Interviewer: How does a binder grip an exposed strand edge where acidic side chains and lysines surround a few hydrophobic residues? That is the problem at this site on bacterial large ribosomal subunit protein bL21.

The target sequence is: MYAIVEIAGLQYKVEKDQQLFVNRLAGEAGDEVKFDRVLLTDNGTITVGAPVIDGVTVVAKIVEHVKGDKVIVFKKKRRKGYQKSNGHRQQFTKIEVASIG

The starting nanobody is: EVQLVESGGGLVQPGGSLRLSCAASGFSLSSNNVSWVRQAPGKGLEWIGRIYSNGGTDYNPSLKSLVTISRDNSKNTLYLQMNSLRAEDTATYYCAKAILYLGSSGRITRYFAYWGQGTTVTVSS

In silico complex, binder last:
């Protein structure tokens, strides 16, 4: 069984027990989070929302918060140093899907 | 199913100490965050503190010096140690598990979805 769920502005295909990274969520590791914008489920029969399926949620657990890879920009003619770290990293939350229904 | 059962309440004299227990079932304390909450007679709910899945704790600043939250993962049991109790600590004490809800607005709200029945502590001479 899988679902298409909208989480923090993006859509994800999720299955029970799957771990995935989403845009940073509020909360802490160990928190249970419910997402109610489920757009589609497929358990052998496809159900499609208009735009969301009423009464269906995806439940997940926050595993950790992480930052993405740093972007390092080298500018030969403008810098005396050859490596600049701006510390700008995209923030993500790793979640584990507990249930769909 | 998720259940939380508090115990250890009773009558205690001012200045005394008491340890409350919360037996959890249907989920593991080692992978979930759980809180202690209390309600004094005729008052609203007051959050006491929380233990995180990794064992870390977070306390209401006004109560931090009076309480300690701990757990025993092998018994799946949460504890609240209270010291130097005062009459104002008379309340029903609950353990509660919150869930976060990400709704259509994109806002996350936290609410306690699972509660125990509570254990009553009375501080009186």
């Amino acid at each position: 069984m899988y679902a298409i769920v909208e989480i923090a502005g993006l859509q994800y295909k999720v299955e029970k027990d799957q771990q995935l990274f989403v845009n940073r969520l509020a909360g802490e590791a160990g928190d249970e989070v419910k997402f109610d914008r489920v757009l589609l489920t497929d358990n052998g029969t496809i159900t499609v929302g208009a735009p969301v399926i009423d009464g269906v949620t995806v439940v997940a657990k926050i595993v950790e918060h992480v930052k993405g890879d740093k972007v390092i920009v080298f500018k030969k003619k403008r810098r005396k140093g050859y490596q600049k770290s701006n510390g700008h990293r995209q923030q993500f939350t790793k979640i584990e899907v507990a249930s769909i229904g | 199913e998720v259940q939380l059962v508090e115990s250890g309440g009773g009558l205690v004299q001012p200045g005394g100490s008491l340890r409350l227990s919360c037996a959890a079932s249907g989920f593991s304390l080692s992978s979930n965050n759980v809180s202690w909450v209390r309600q004094a007679p005729g008052k609203g709910l007051e959050w006491i503190g929380r233990i995180y899945s990794n064992g870390g704790t977070d306390y209401n600043p006004s109560l931090k010096s009076l309480v300690t939250i701990s757990r025993d993962n092998s018994k799946n049991t949460l504890y609240l140690q209270m010291n130097s109790l005062r009459a104002e600590d008379t309340a029903t004490y609950y353990c509660a598990k919150a869930i976060l809800y990400l709704g259509s607005s994109g806002r996350i709200t936290r609410y306690f979805a699972y509660w125990g029945q509570g254990t009553t502590v009375t501080v009186s001479s």

Designer: Its third binding loop, CDR3, pairs backbone to backbone with target Glu32 and Lys34, while CDR1 reaches target Asp31 and Lys61. Numbering is sequential along each chain. Every structure and outcome here is computed, not measured.

Interviewer: Call the best design so far the reference. Would isoleucine 99 to lysine with isoleucine 108 to phenylalanine be a gain or a loss for binding?

Designer: A large predicted loss. Binder Ile99 lies against target Glu32 and Lys34, and Ile108 against target Leu25 and Ala26. The variant has no reliable placement, so the effects of charge and bulk cannot be separated.

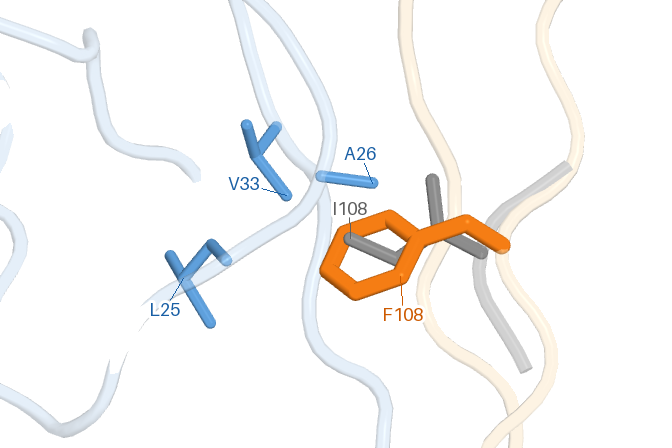
Isoleucine 108 to phenylalanine near target Leu25 and Ala26, with the old side chain gray, the new orange and target residues blue. In every panel, a dashed line is a polar contact in that particular model; some don't hold up in repeat predictions, and the text doesn't count them.

Interviewer: If built, would a variant with leucine 100 to isoleucine and leucine 102 to asparagine beat the reference?

Designer: Probably not; they are predicted to be about even. Both positions keep their backbone hydrogen bonds, which may explain the tolerance, although Asn102 loses contact with target Ile7. The reference stays.

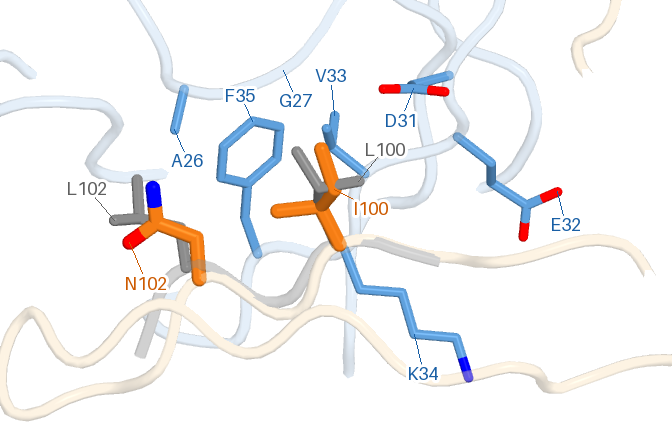
Leucine 100 to isoleucine and leucine 102 to asparagine along target Asp31 through Phe35.

Interviewer: Predict how asparagine 33 to isoleucine with leucine 100 to serine affects complex formation.

Designer: It is predicted to be strongly disfavoured. Binder Asn33 hydrogen-bonds to target Asp31 and the Ala29 backbone, which an isoleucine side chain cannot do. Serine also offers less surface to target Val33. Either could be responsible.

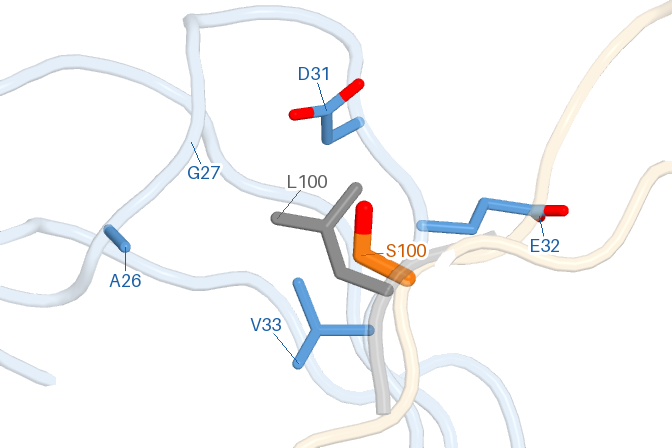
Leucine 100 to serine beside target Asp31 and Val33.

Interviewer: Would you expect tyrosine 101 to asparagine, glycine 103 to proline, serine 104 to valine and arginine 110 to serine to destabilise the complex?

Designer: Yes, severe destabilisation is predicted. Binder Tyr101 hydrogen-bonds to target Asp36, and Arg110 forms a salt bridge with target Asp31. Both are replaced while proline restricts the loop, leaving no single culprit.

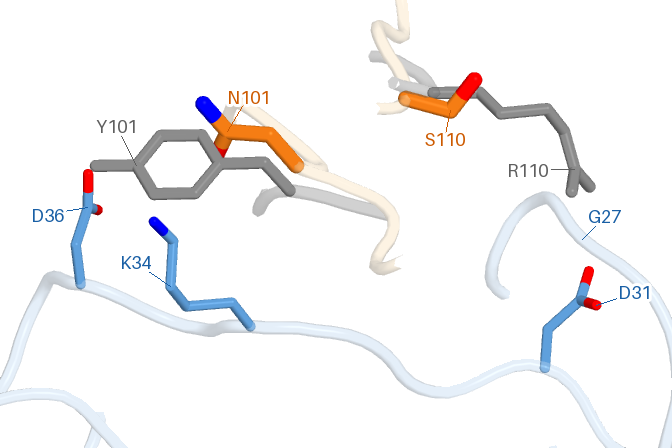
Tyrosine 101 to asparagine and arginine 110 to serine near target Asp36 and Asp31.

Interviewer: Should I worry that leucine 100 to tryptophan with tyrosine 101 to valine might wreck binding?

Designer: Yes, binding is predicted to worsen greatly. Binder Leu100 rests on target Asp31 and Val33, and Tyr101 on target Lys34 and Asp36. Valine cannot keep tyrosine's hydrogen bond, but without a dependable structure, tryptophan's part is unclear.

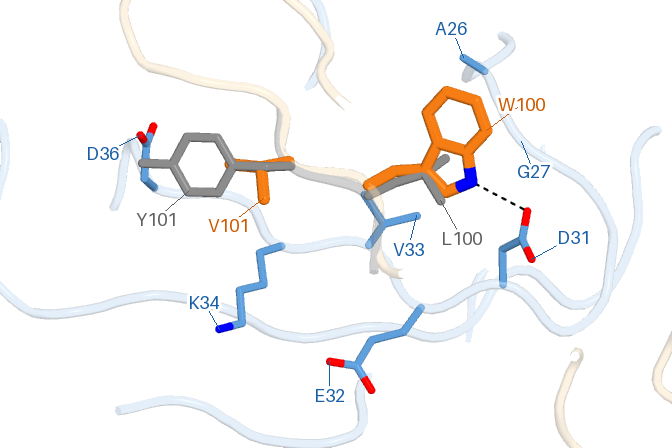
Leucine 100 to tryptophan and tyrosine 101 to valine beside target Val33, Lys34 and Asp36.

Interviewer: Better, worse or tie: asparagine 33 to tyrosine, tyrosine 52 to phenylalanine, tyrosine 101 to methionine and tyrosine 114 to arginine?

Designer: Far worse, by prediction. Phenylalanine could preserve binder Tyr52's contact with target Glu28, and Tyr114 only grazes target Glu32. Replacing the hydrogen-bonding side chains at 33 and 101 seems likelier to matter.

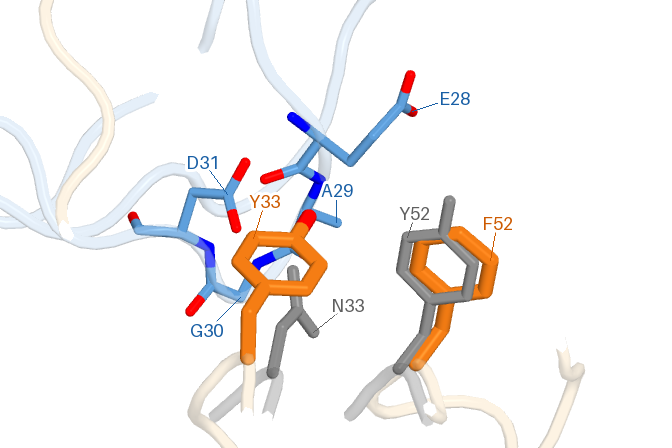
Asparagine 33 to tyrosine and tyrosine 52 to phenylalanine, overlaid on the earlier pose near target Glu28 through Asp31.

Interviewer: Is isoleucine 99 to leucine with tyrosine 101 to histidine a gain or a loss?

Designer: A predicted gain, and both enter the reference. Binder Leu99 still touches target Glu32 and Lys34, and His101, another polar ring, keeps the hydrogen bond to target Asp36. Binder Ser31 adds one to target Lys61, but the local contacts do not explain the improvement.

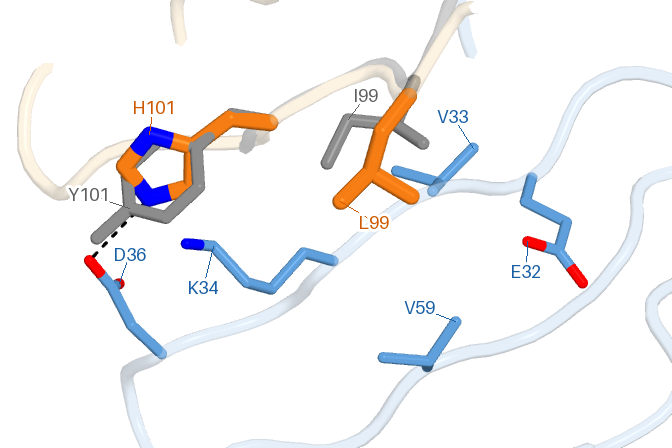
Isoleucine 99 to leucine and tyrosine 101 to histidine near target Glu32, Lys34 and Asp36.

Interviewer: Would serine 31 to glycine, leucine 100 to arginine, serine 104 to tyrosine and tyrosine 111 to arginine beat that reference?

Designer: Probably not; the variant is expected to fall far short. Glycine removes the hydroxyl that bonds to target Lys61, and Arg100 brings charge beside target Val33. Binder positions 104 and 111 have only marginal contacts to lose.

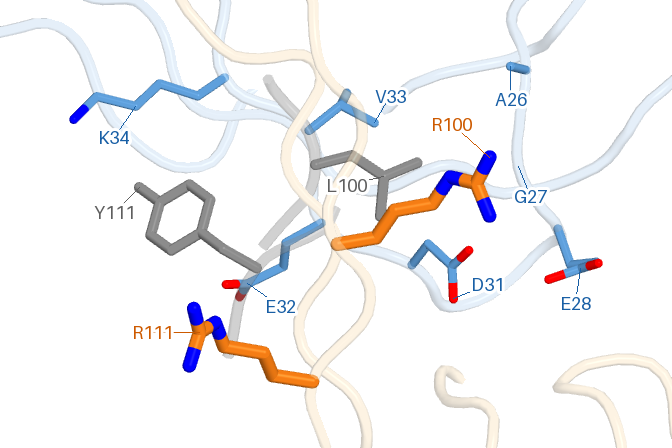
Leucine 100 to arginine and tyrosine 111 to arginine near target Asp31 through Lys34.

Interviewer: What happens to complex formation with serine 31 to threonine, leucine 100 to tryptophan, serine 105 to aspartate and arginine 110 to histidine?

Designer: It is predicted to be favoured, and all four carry forward. Binder Trp100 keeps leucine's contacts, spreads onto target Ala26 and Gly27, and hydrogen-bonds to Asp31, as suits a broad ring with an NH donor. Thr31 still holds target Lys61, Asp105 has no stable contact, and His110 gives up the salt bridge.

Elsewhere, binder Leu102, Ser104 and Tyr114 gain hydrogen bonds to target Asp36, Arg37 and Glu32, respectively, while Ile108 loses its packing and Leu102 leaves target Ile7. Tryptophan plausibly contributes, though this trial does not isolate it.

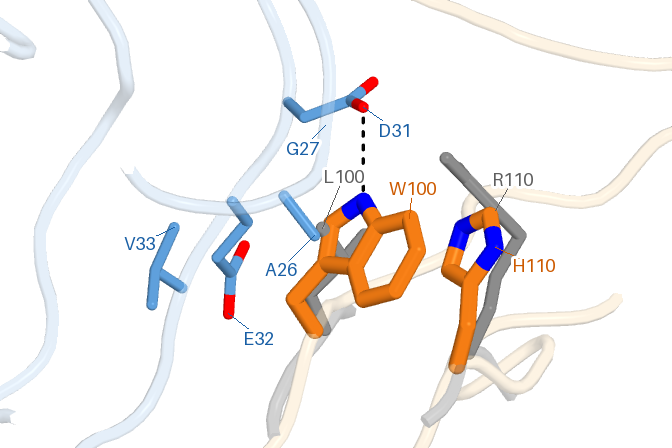
Leucine 100 to tryptophan and arginine 110 to histidine near target Ala26, Gly27 and Asp31.

Interviewer: Would tyrosine 52 to alanine with tyrosine 114 to arginine destabilise the complex?

Designer: Yes, markedly, in the prediction. Alanine removes the ring lying against target Glu28, and arginine replaces a hydrogen-bond partner of target Glu32. A complementary charge apparently cannot make up for those changes.

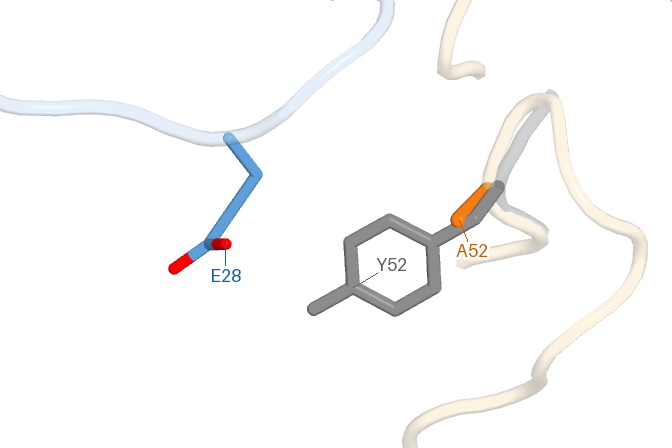
Tyrosine 52 to alanine, overlaid on the earlier pose beside target Glu28.

Interviewer: Should I be concerned about threonine 31 to phenylalanine, asparagine 32 to aspartate, valine 34 to leucine and histidine 101 to tyrosine?

Designer: Yes, predicted binding drops sharply. Phenylalanine lacks threonine's hydroxyl for target Lys61, and tyrosine puts a longer ring beside target Asp36. Binder Asn32 and Val34 make little or no contact, though they could influence loop shape.

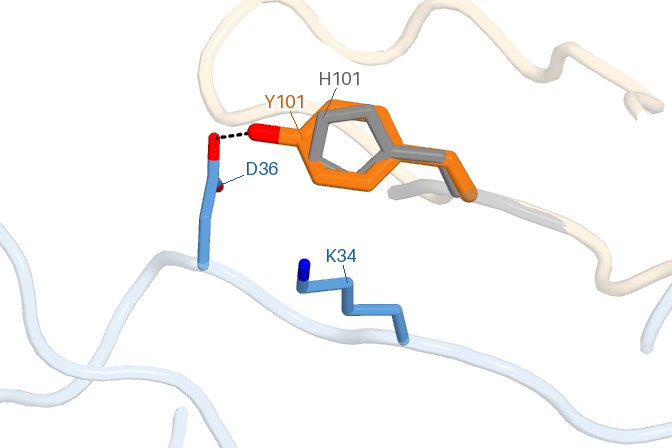
Histidine 101 to tyrosine beside target Lys34 and Asp36.

Interviewer: How would you tag asparagine 33 to histidine with alanine 98 to asparagine: better, worse or tie?

Designer: Worse, by a wide predicted margin. Binder Asn33 hydrogen-bonds to target Ala29, Gly30 and Asp31, and histidine may not match that geometry despite being polar. Binder Ala98 only brushes target Glu32, but its replacement could also contribute.

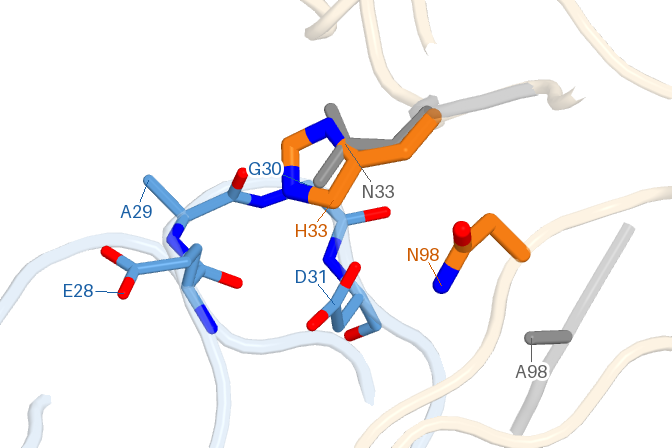
Asparagine 33 to histidine and alanine 98 to asparagine, overlaid on the earlier pose near target Glu28 through Asp31.

Interviewer: Gain or loss for asparagine 33 to arginine with histidine 101 to tyrosine?

Designer: A large predicted loss. Arginine might pair with target Asp31, yet is perhaps too long for asparagine's place against the target backbone. Binder His101's contact with target Asp36 is at stake too, so blame is uncertain.

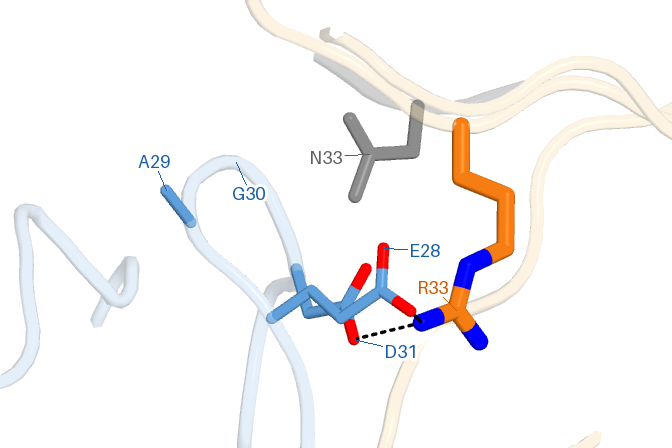
Asparagine 33 to arginine near target Ala29, Gly30 and Asp31.

Interviewer: Would asparagine 33 to leucine, leucine 99 to histidine, leucine 102 to lysine and tyrosine 114 to alanine outperform the reference?

Designer: Probably not; predicted binding is far weaker. The substitutions remove side-chain hydrogen bonds to target Ala29, Asp31 and Glu32, and replace leucines touching target Glu32 and Phe35. No trustworthy arrangement emerges to distinguish these effects.

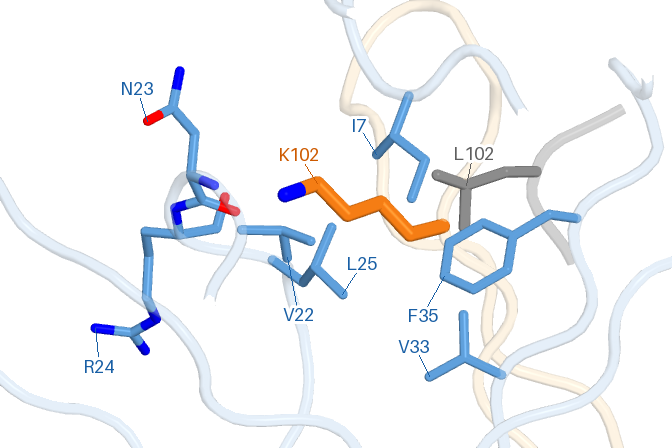
Leucine 102 to lysine, overlaid on the earlier pose near target Leu25, Val33 and Phe35.

Interviewer: What do you predict for tryptophan 100 to arginine with serine 104 to methionine?

Designer: Complex formation is predicted to be strongly disfavoured. Yet binder Arg100 keeps the backbone pairing and forms a salt bridge with target Asp31, while Met104 adds packing against target Asp36 and Val52. The contacts do not explain this result; the cost of stripping water from arginine is one possibility.

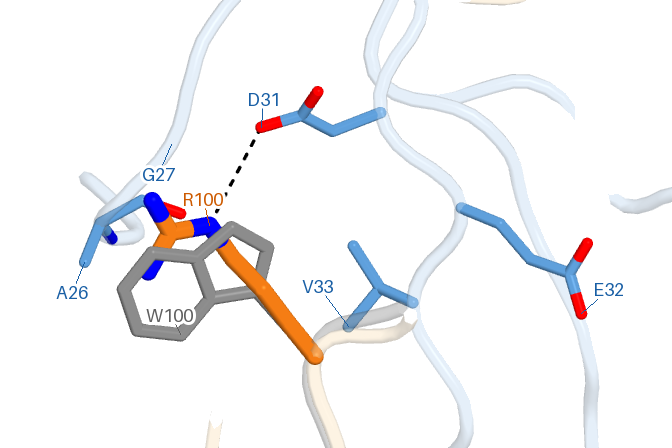
Tryptophan 100 to arginine near target Ala26, Asp31 and Val33.

Interviewer: Do you expect leucine 102 to histidine with glycine 103 to valine to destabilise the complex?

Designer: Yes, the expected destabilisation is large. Binder Leu102 sits against target Phe35, with backbone bonds to Lys34 and Asp36. Histidine may fit poorly, or valine may deny the loop a conformation that glycine allows.

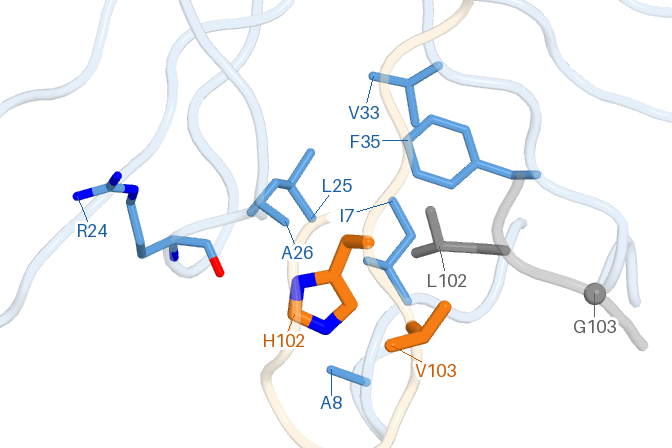
Leucine 102 to histidine and glycine 103 to valine, overlaid on the earlier pose near target Leu25 and Phe35.

Interviewer: Could tryptophan 100 to leucine with histidine 101 to isoleucine wreck binding?

Designer: Yes, binding is predicted to be much poorer. Neither new side chain can hydrogen-bond, whereas the old rings bond to target Asp31 and Asp36. Hydrophobic bulk alone seems insufficient across this pair.

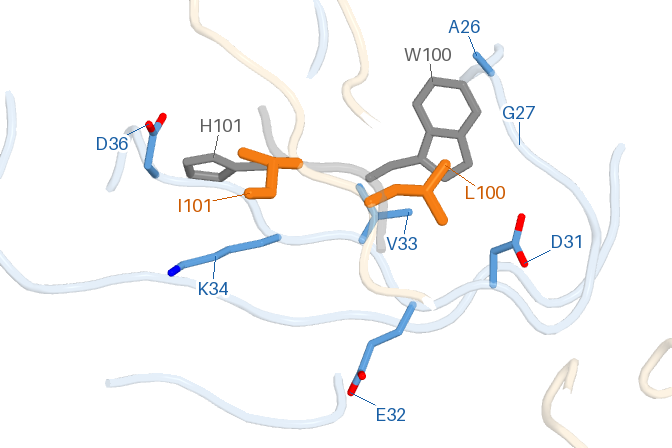
Tryptophan 100 to leucine and histidine 101 to isoleucine near target Asp31 and Asp36.

Interviewer: Better, worse or tie for serine 53 to threonine with leucine 102 to aspartate?

Designer: Much worse, as modelled. Binder Ser53 merely skims target Ala29 and Gly30. Aspartate at 102 would hold a negative charge near hydrophobic target Phe35, a plausible but unisolated cause.

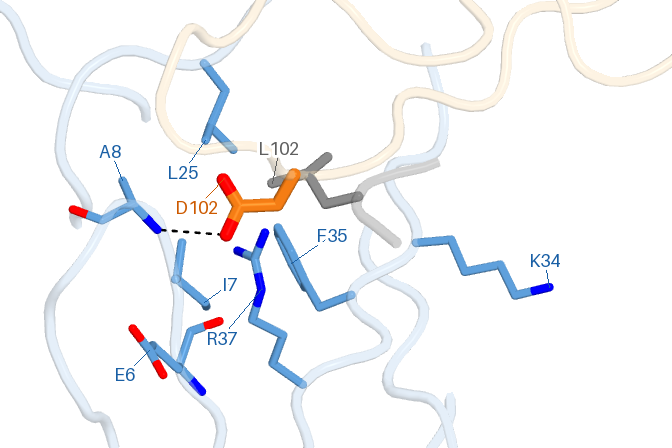
Leucine 102 to aspartate near target Ile7, Leu25 and Phe35.

Interviewer: Would aspartate 58 to lysine with leucine 102 to arginine be a gain or a loss?

Designer: A predicted gain, and both are kept. Binder Arg102 retains the backbone bonds and lies across target Leu25, Val33 and Phe35, probably using its long hydrocarbon stem. Binder Lys58 has no lasting contact, but Arg50 gains a salt bridge and Tyr52 a hydrogen bond, both with target Glu28. Added positive charge from either substitution may suit this acidic surface.

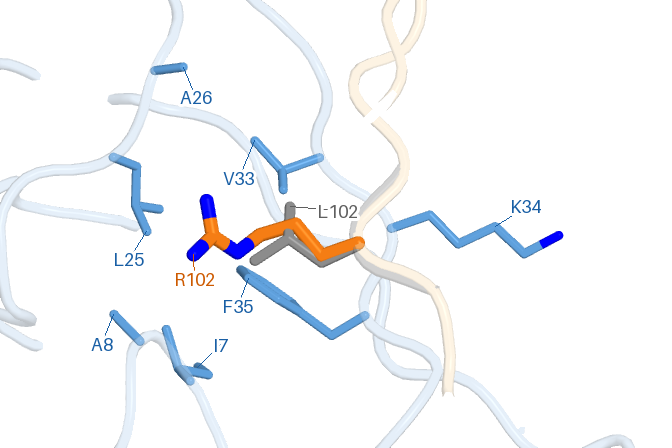
Leucine 102 to arginine beside target Leu25, Val33 and Phe35.

Interviewer: Which design is best overall?

Designer: That one, predicted to bind far better than the start, with moderate confidence in its interface. It carries Thr31, Lys58, Leu99, Trp100, His101, Arg102, Asp105 and His110.

Its sequence is: EVQLVESGGGLVQPGGSLRLSCAASGFSLSTNNVSWVRQAPGKGLEWIGRIYSNGGTKYNPSLKSLVTISRDNSKNTLYLQMNSLRAEDTATYYCAKALWHRGSDGRITHYFAYWGQGTTVTVSS

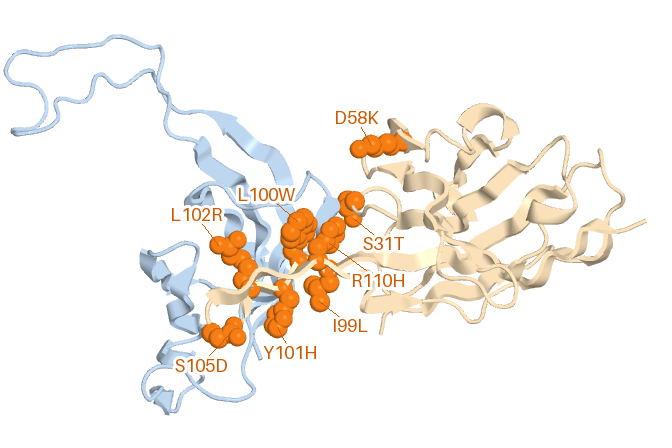
The final complex, with the target pale blue, the binder pale orange and side chains differing from the start as orange spheres.

Interviewer: What does this target want from a binder?

Designer: The predictions favour backbone pairing from binder positions 100 and 102 to target Glu32, Lys34 and Asp36. Along that binder stretch, they favour an aliphatic residue at 99, a broad ring with a hydrogen-bond donor at 100, a compact polar ring at 101, and a long side chain able to pack at 102.

Around it, they favour a small hydroxyl residue at 31 for target Lys61, Asn33 for target Ala29 through Asp31, Arg50 and Tyr52 for target Glu28, and Lys97 and Tyr114 for target Glu32.

They argue against replacing binder Asn33 or Gly103, and against arginine at 100, nonpolar side chains at 101 and aspartate at 102. Because the substitutions come in groups, each preference remains an inference.